# Changing a minibinder against a KOW domain-containing protein

The target was a KOW domain-containing protein from Intramacronucleata, possibly a single domain of it.

Target sequence: MGKIMKPGRVVILLAGRHAGKKAIIVRQHDDGKKDKKFAHALVAGIERNPLKVTGRMSQKKIARRSKVKPFVKLVNYNHLMPTRYLVATEIDLKTSVSEDKLANKESRKQMKREVRKLFEEKYNNPAPKSDKTNHVGFFFKKLRF

Starting minibinder: GLSPEEREERRRRALRELDGAWKRLLKATSKEEKEAIYEEMEEIGVGDLVEPVKDAIALMRAQ

Backbone model:
């Protein structure tokens, strides 16, 4: 299976509580680990996308509707559908997201706060883009089922 | 319009169908097989995923 599953890859979850949500691979374990013998990945994704905003809304209302609710979890490859989109340089999660921070409630909360800040910064301050490269835009786009 | 219950049911059905389509894409070897699956994705309402996923399959198979 080539290197499609690598840090920065945008994937869609196919099962579990977050089925249908988009996530970014932070770290992959193609051959599994001692305590998890199956291929899996640490992902960070969007549980609740930002709401639409208009030019007529107040700045306070725009700020509220632009919030992102993140999630972080370990996911079996069988429950991931990869896409062509890669956002490793645009959304760098290496320092904020790690497996050891999933071990207790306090560290999970702090990690999710950092992830939310990164997602919101990138959502609210997108880099200039060409017609051919809209990787970050795809990540924040809500999928309709 | 749809009720919240009807919307959630539709969503879960679409996700099951997407999961099945993806599993078949991983095994598909002919262009005809793949095209039929991509058309199915359009019908279940995830057509926006067809091009990104088609490109991902190509990247995986080119290795």
């Amino acid at each position: 299976m080539g290197k499609i599953m690598k840090p920065g890859r945008v994937v869609i979850l196919l099962a579990g509580r977050h089925a249908g949500k988009k996530a970014i691979i932070v770290r992959q374990h193609d051959d599994g680990k001692k305590d998890k013998k199956f291929a899996h990945a640490l992902v960070a994704g969007i549980e609740r996308n930002p709401l639409k905003v208009t030019g007529r809304m107040s700045q306070k209302k725009i700020a509220r509707r632009s919030k992102v609710k993140p999630f972080v979890k370990l996911v079996n490859y069988n429950h991931l559908m990869p896409t062509r989109y890669l956002v490793a340089t645009e959304i760098d999660l290496k320092t904020s997201v790690s497996e050891d921070k999933l071990a207790n409630k306090e560290s999970r909360k702090q990690m999710k706060r950092e992830v939310r800040k990164l997602f919101e910064e990138k959502y609210n301050n997108p880099a200039p883009k060409s017609d051919k490269t809209n990787h970050v835009g795809f990540f924040f786009k809500k999928l309709r089922f | 319009g749809l009720s919240p219950e009807e919307r959630e049911e539709r969503r879960r059905r679409a996700l099951r169908e997407l999961d099945g389509a993806w599993k078949r894409l991983l095994k598909a070897t002919s262009k005809e097989e793949k095209e039929a699956i991509y058309e199915e994705m359009e019908e279940i309402g995830v057509g926006d995923l067809v091009e990104p996923v088609k490109d991902a399959i190509a990247l995986m198979r080119a290795q």

All structures and effects on binding here were predicted by computer, and none was measured.

## 1. A56L and Q63R

With A56L in the binder's third helix and Q63R at its tail, the modelled interaction got weaker. Leu56 kept alanine's contacts with target Pro82 and Thr83 and added Ile4 and Arg84, while Arg63 lost a faint touch on target Gly2. Binder Trp22 also let go of target Leu14. The larger leucine may have propped the surfaces apart, though either change could have been responsible. The starting design remained the parent.

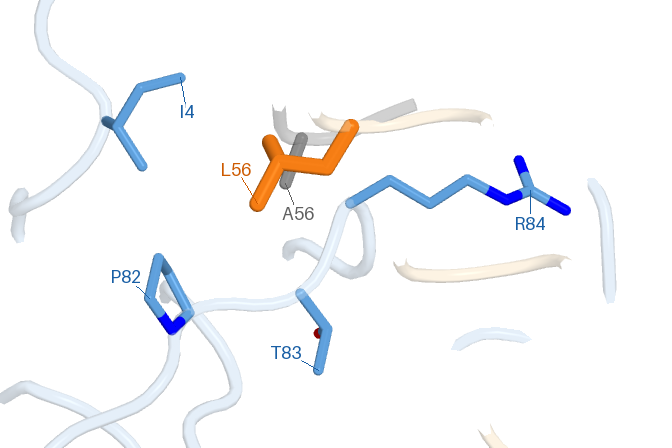
A56L beside target Ile4, Pro82, Thr83 and Arg84, with the old side chain gray, the new one orange and target residues blue. Each close-up shows one of several predicted models, with close polar atoms joined by dashes; the description keeps to bonds found in a majority of the models.

## 2. A14I, W22Y and L26I

Three changes in the first helix, A14I, W22Y and L26I, strengthened the modelled interaction. Ile14 lay against target Phe145 as alanine had, plausibly offering the ring more nonpolar surface. Tyr22 kept tryptophan's contacts with target Met81 and Pro82 but not Leu14, and position 26 made no lasting contact either way. No single change could be credited, and all three entered the new parent.

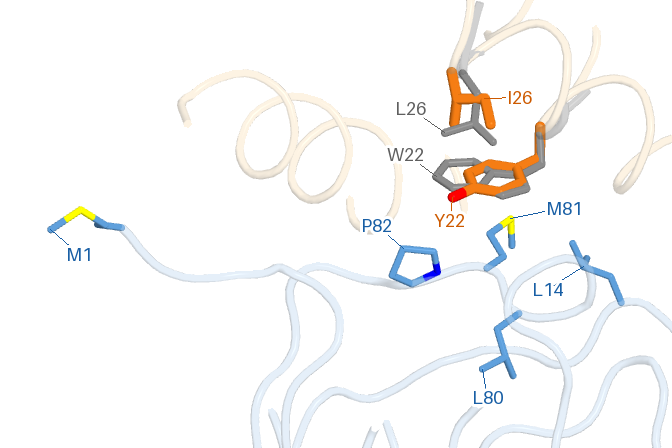
W22Y and L26I with target Met1, Leu14, Leu80, Met81 and Pro82.

## 3. V53R

V53R, in the third helix, left the modelled interaction far weaker. Valine had rested on target Met81, whereas arginine found no stable partner. The binder shifted, and its Pro52 lost contact with target Thr83, Arg84 and Tyr85. A long, charged side chain probably could not fit where a compact, nonpolar one had met methionine. The parent kept Val53.

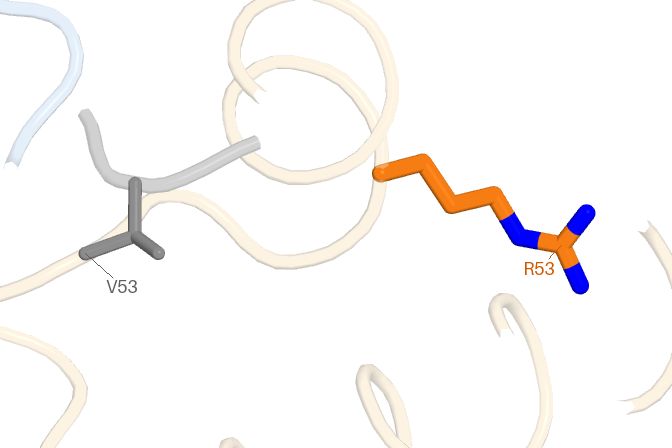
V53R, with the old binder laid onto the new pose and no target residue near enough to draw.

## 4. Y22E, P52F and Q63D

This variant combined Y22E in the first helix, P52F in the third and Q63D at the tail, and the modelled interaction became much weaker. The binder could not be placed with confidence, so its new contacts were unknown. In the parent, Tyr22 had covered target Met81 and Pro82, and Pro52 had lain along target Thr83 to Tyr85. A charge facing the first patch or a bulky ring at the second might have been disruptive. None of the changes was kept.

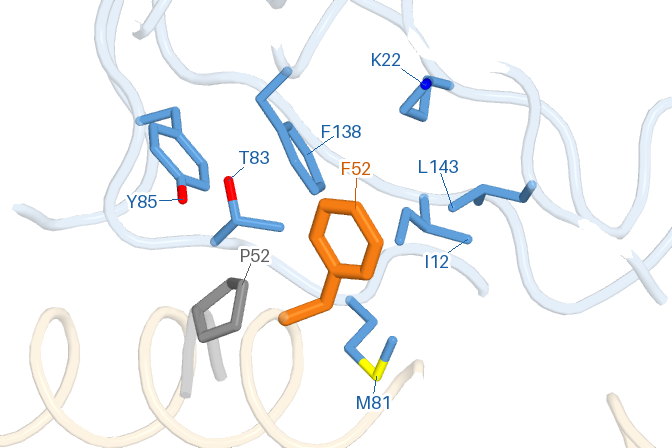
P52F laid onto the parent's pose, among target residues including Ile12, Met81, Thr83, Tyr85 and Phe138.

## 5. K23N and P52G

The modelled interaction weakened sharply with K23N in the first helix and P52G in the third. Asn23 preserved lysine's packing and hydrogen bond to the backbone of target Asn78. Gly52, however, held none of proline's contacts, and binder Leu49 lost target Leu143. Flexible and lacking a side chain, glycine was the likelier cause, although it was not tried alone. The parent stayed.

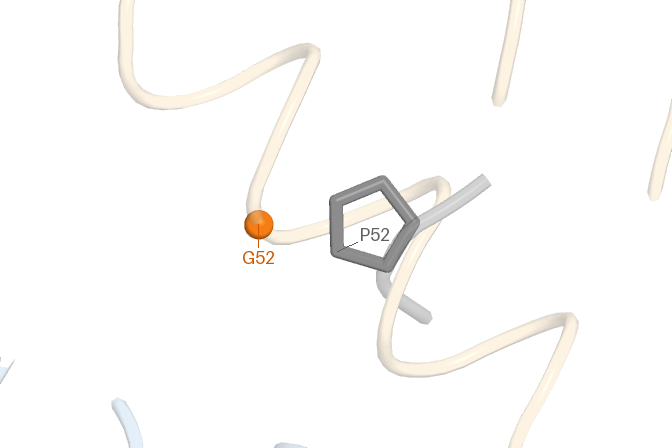
P52G, with the old binder laid onto the new pose and no target residue within drawing range.

## 6. R10K

R10K, early in the first helix, left the modelled interaction about the same. Neither side chain held on to the target, and the positive charge was conserved, which probably explains the indifference. Binder Arg12 gained a hydrogen bond to the backbone of target Gly16 without evident benefit. Arg10 was retained.

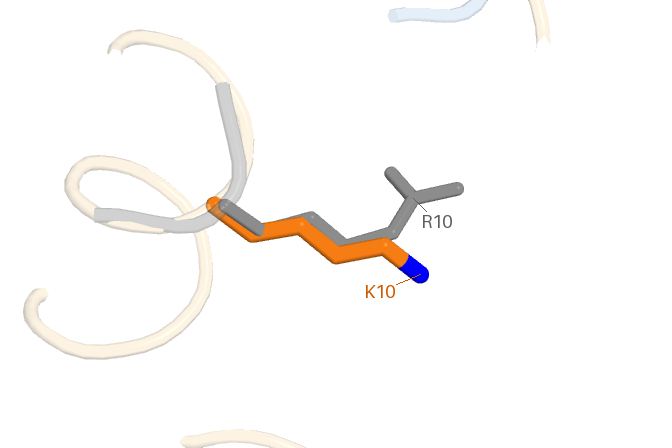
R10K, with no target residue close enough to show.

## 7. L59M and M60L

Swapping two neighbors late in the third helix, L59M and M60L, made little difference to the modelled interaction. Both positions leaned on target Ile4 before and after. Leucine and methionine are similarly sized and nonpolar, and this patch seemed to accept either. The swap was not adopted.

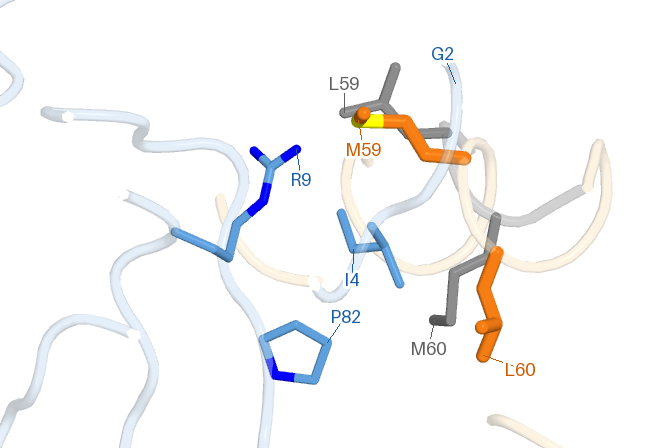
L59M and M60L near target Gly2, Ile4, Arg9 and Pro82.

## 8. P52L

With P52L alone in the third helix, the modelled interaction held roughly steady. Leucine met target Phe138, giving up proline's packing on Thr83 and Tyr85 and its backbone hydrogen bond with Arg84. Binder Leu49 moved from target Ile12 and Leu143 to Phe145. One set of nonpolar contacts apparently substituted for another, so proline's particular partners were not essential. The parent was unchanged.

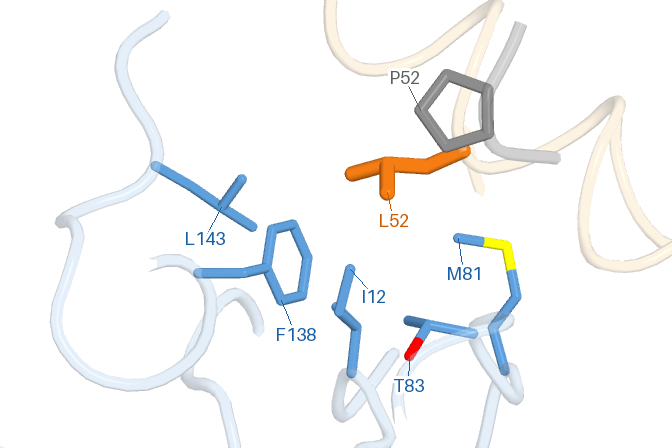
P52L with target Ile12, Met81, Thr83, Phe138 and Leu143, the old binder laid onto the new pose.

## 9. L15D, P52D and Q63E

Acidic residues in the first helix, third helix and tail, L15D, P52D and Q63E, gave a weaker modelled interaction. Leu15 had covered target Ala19, Gly20 and Phe145, whereas Asp15 sat against Gly16 and hydrogen-bonded to its backbone. Asp52 met target Phe138, and Glu63 met Met1 and Ile4. The binder moved, pulling its Arg11 off target Ala19 and Phe145. Charged groups were probably poor replacements on these largely nonpolar surfaces. All three were dropped.

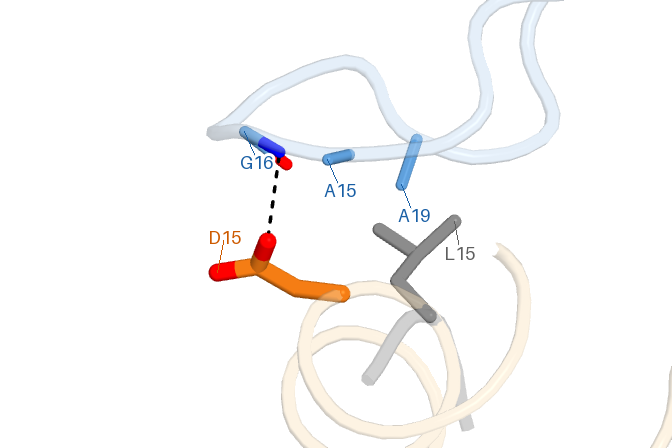
L15D by target Ala15, Gly16 and Ala19, with the old binder laid onto the new pose.

## 10. L59M

On its own, L59M in the third helix had no clear effect on the modelled interaction. Methionine took over leucine's contact with target Ile4, and binder Tyr22 picked up target Leu14, both as in variant 7. Leu59 stayed in the parent.

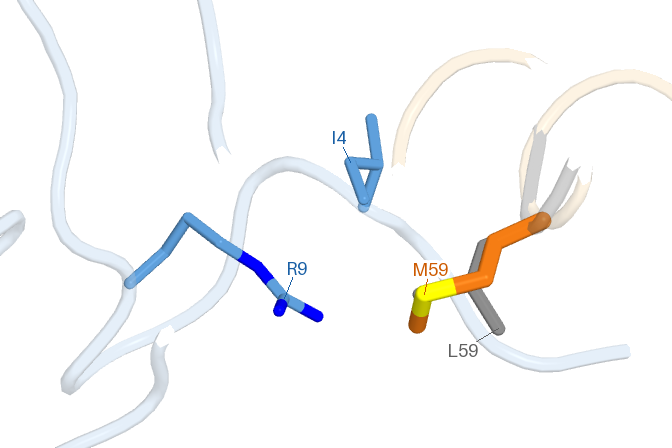
L59M next to target Ile4 and Arg9.

## 11. G20K

G20K, in the first helix, made the modelled interaction stronger. Neither residue was in steady contact with the target. Elsewhere, binder Arg10 gained a hydrogen bond to the backbone of target Phe145, and binder Arg12 to those of Gly16 and Arg17, while binder Leu18 and Tyr22 lost some packing. Lysine favors a helix more than glycine does, so the benefit may have come indirectly from a steadier helix. This variant became the parent.

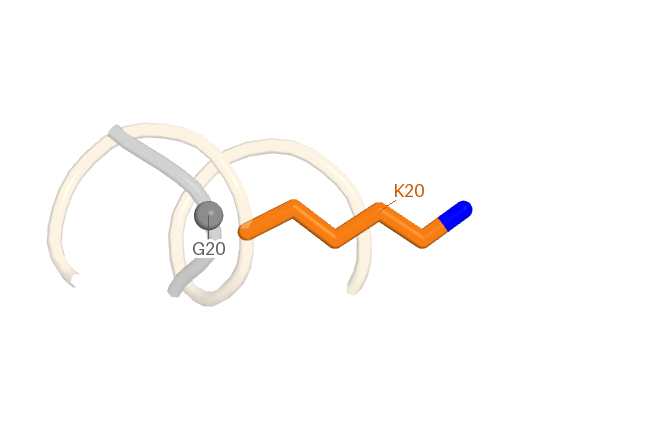
G20K, with no target residue near enough to appear.

## 12. K23R and D48E

Pairing K23R in the first helix with D48E in the loop before the third weakened the modelled interaction. Arg23 kept the hydrogen bond to the backbone of target Asn78. Glu48 gained a salt bridge with target Lys141 but lost aspartate's packing and backbone-to-backbone hydrogen bond with Arg144, retaining another bond to that backbone. The longer acid may have fitted the target's tail less snugly, though the changes were not separated. Neither went forward.

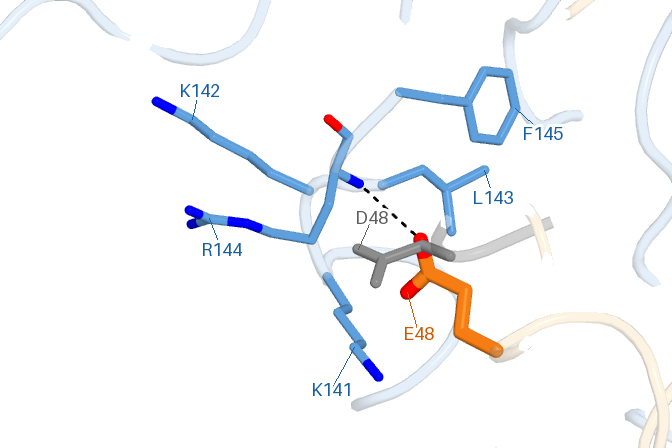
D48E alongside target Lys141, Lys142, Leu143, Arg144 and Phe145.

## 13. R11K

The modelled interaction was essentially unchanged by R11K in the first helix. Lysine still lay on target Phe145. It lost arginine's hydrogen bond to the backbone of target Ala19, but also no longer sat close to the like charge of target Lys21. Those effects may have cancelled, and the parent kept Arg11.

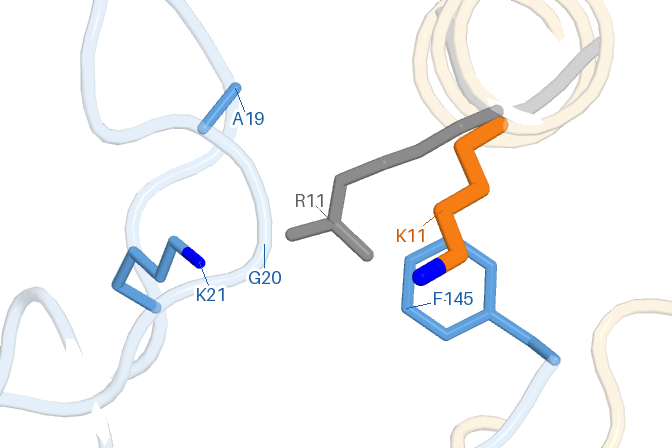
R11K with target Ala19, Gly20, Lys21 and Phe145.

## 14. L15A, A56R and L59M

L15A in the first helix, together with A56R and L59M in the third, produced a far weaker modelled interaction. Ala15 reached only target Ala19, leaving Gly20 and Phe145. Arg56 kept target Pro82 but lost Met81, and Met59 stayed on Ile4. Since L59M had been neutral in an earlier parent, the likelier causes were lost bulk at 15, added bulk and charge at 56, or both. The variant was set aside.

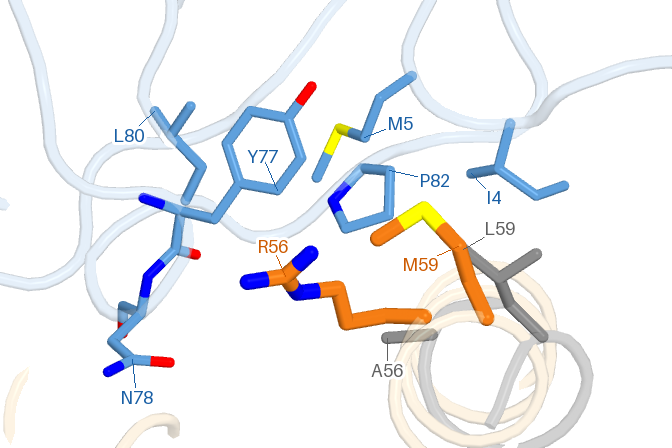
L59M and A56R near target residues including Ile4, Tyr77, Leu80 and Pro82, with the old binder laid onto the new pose.

## 15. Y22W and V46P

With Y22W in the first helix and V46P in the loop before the third, the modelled interaction grew stronger. Tyrosine had touched target Leu14 and Met81. Tryptophan added Met1, Asn78, Leu80 and Pro82, plus hydrogen bonds to the backbone of Tyr77 and Leu80. Binder Asp19 also bonded to target His79, and binder Ile26 reached target Met1. Pro46, like valine, only grazed the target's tail.

The broad indole ring offered a plausible explanation, but proline may have helped by stiffening the loop. Trp22 had made fewer contacts in the starting design, so its surroundings probably mattered. Both changes entered the parent.

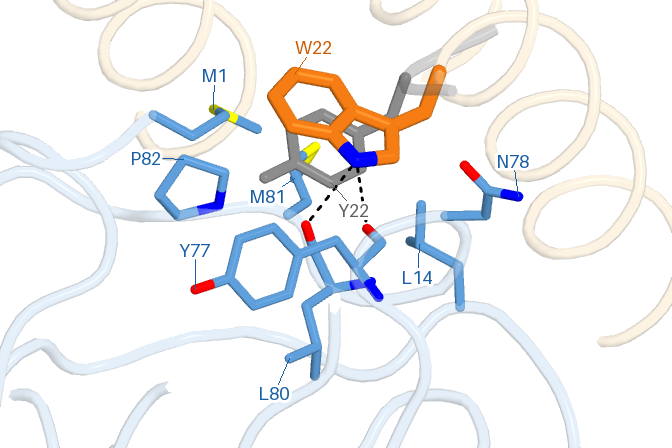
Y22W among target Met1, Leu14, Tyr77, Asn78, Leu80, Met81 and Pro82, with the old binder laid onto the new pose.

## 16. L18I and G47S

L18I in the first helix and G47S in the loop before the third left the modelled interaction much as it was. Ile18 sat on target Leu14 just as leucine had. Ser47 met target Phe145, whereas glycine had merely brushed Arg144. Binder Arg11 regained its bond to target Ala19, while binder Glu51 lost one to target Tyr85, so gains and losses may have balanced. The parent was retained.

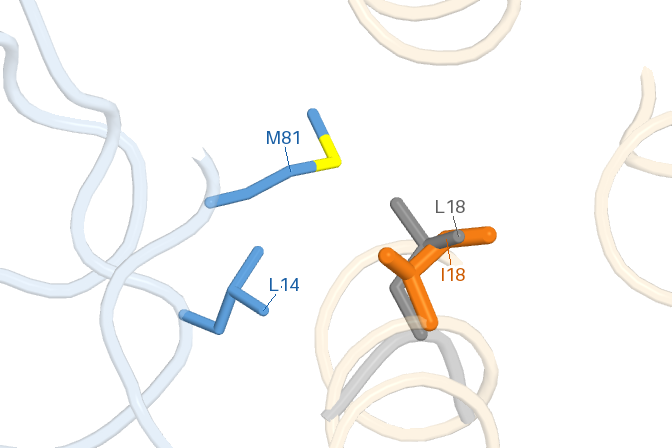
L18I beside target Leu14 and Met81.

## What the predictions favored

The best design was variant 15, with a confidently predicted interface and a far stronger modelled interaction than the start. It carried A14I, G20K, L26I and V46P, with Trp22 restored.

Final sequence: GLSPEEREERRRRILRELDKAWKRLIKATSKEEKEAIYEEMEEIGPGDLVEPVKDAIALMRAQ

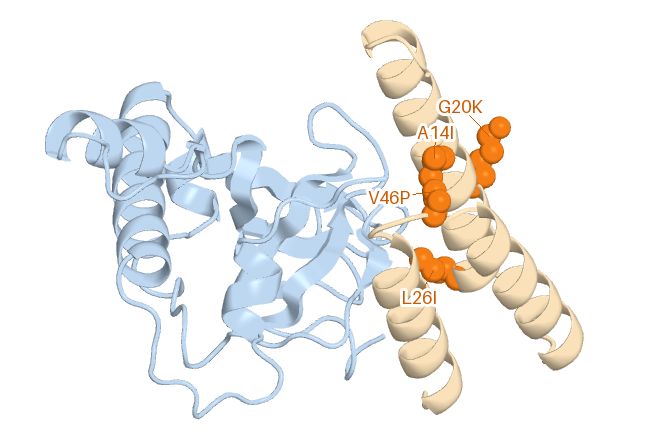
The final complex, with the target pale blue, the binder pale orange and side chains differing from the start as orange spheres.

The predictions favored a nonpolar core over two parts of the target. Binder Trp22, Val53 and Ala56 gathered around target Met81 and its neighbors, suggesting a large aromatic at 22 and compact side chains at 53 and 56. Binder Ile14, Leu15 and Leu49 supplied aliphatic surface for target Phe145. Proline or leucine served at binder position 52, and leucine or methionine at 59 and 60, toward the target's N-terminus.

Acidic binder residues met the target's basic rim, with Asp48 pairing with target Lys141, and Glu51 and Asp55 with target Arg84. Away from the interface, lysine was preferred to glycine at binder position 20.

The clearest thing to avoid was arginine at binder position 53. Changes seen only in combination also argued against acids at 15, 22 or 52, shrinking Leu15, enlarging Ala56, and glycine or phenylalanine at 52. Overall, the predictions favored a close-fitting nonpolar center, with charged side chains kept to its edges.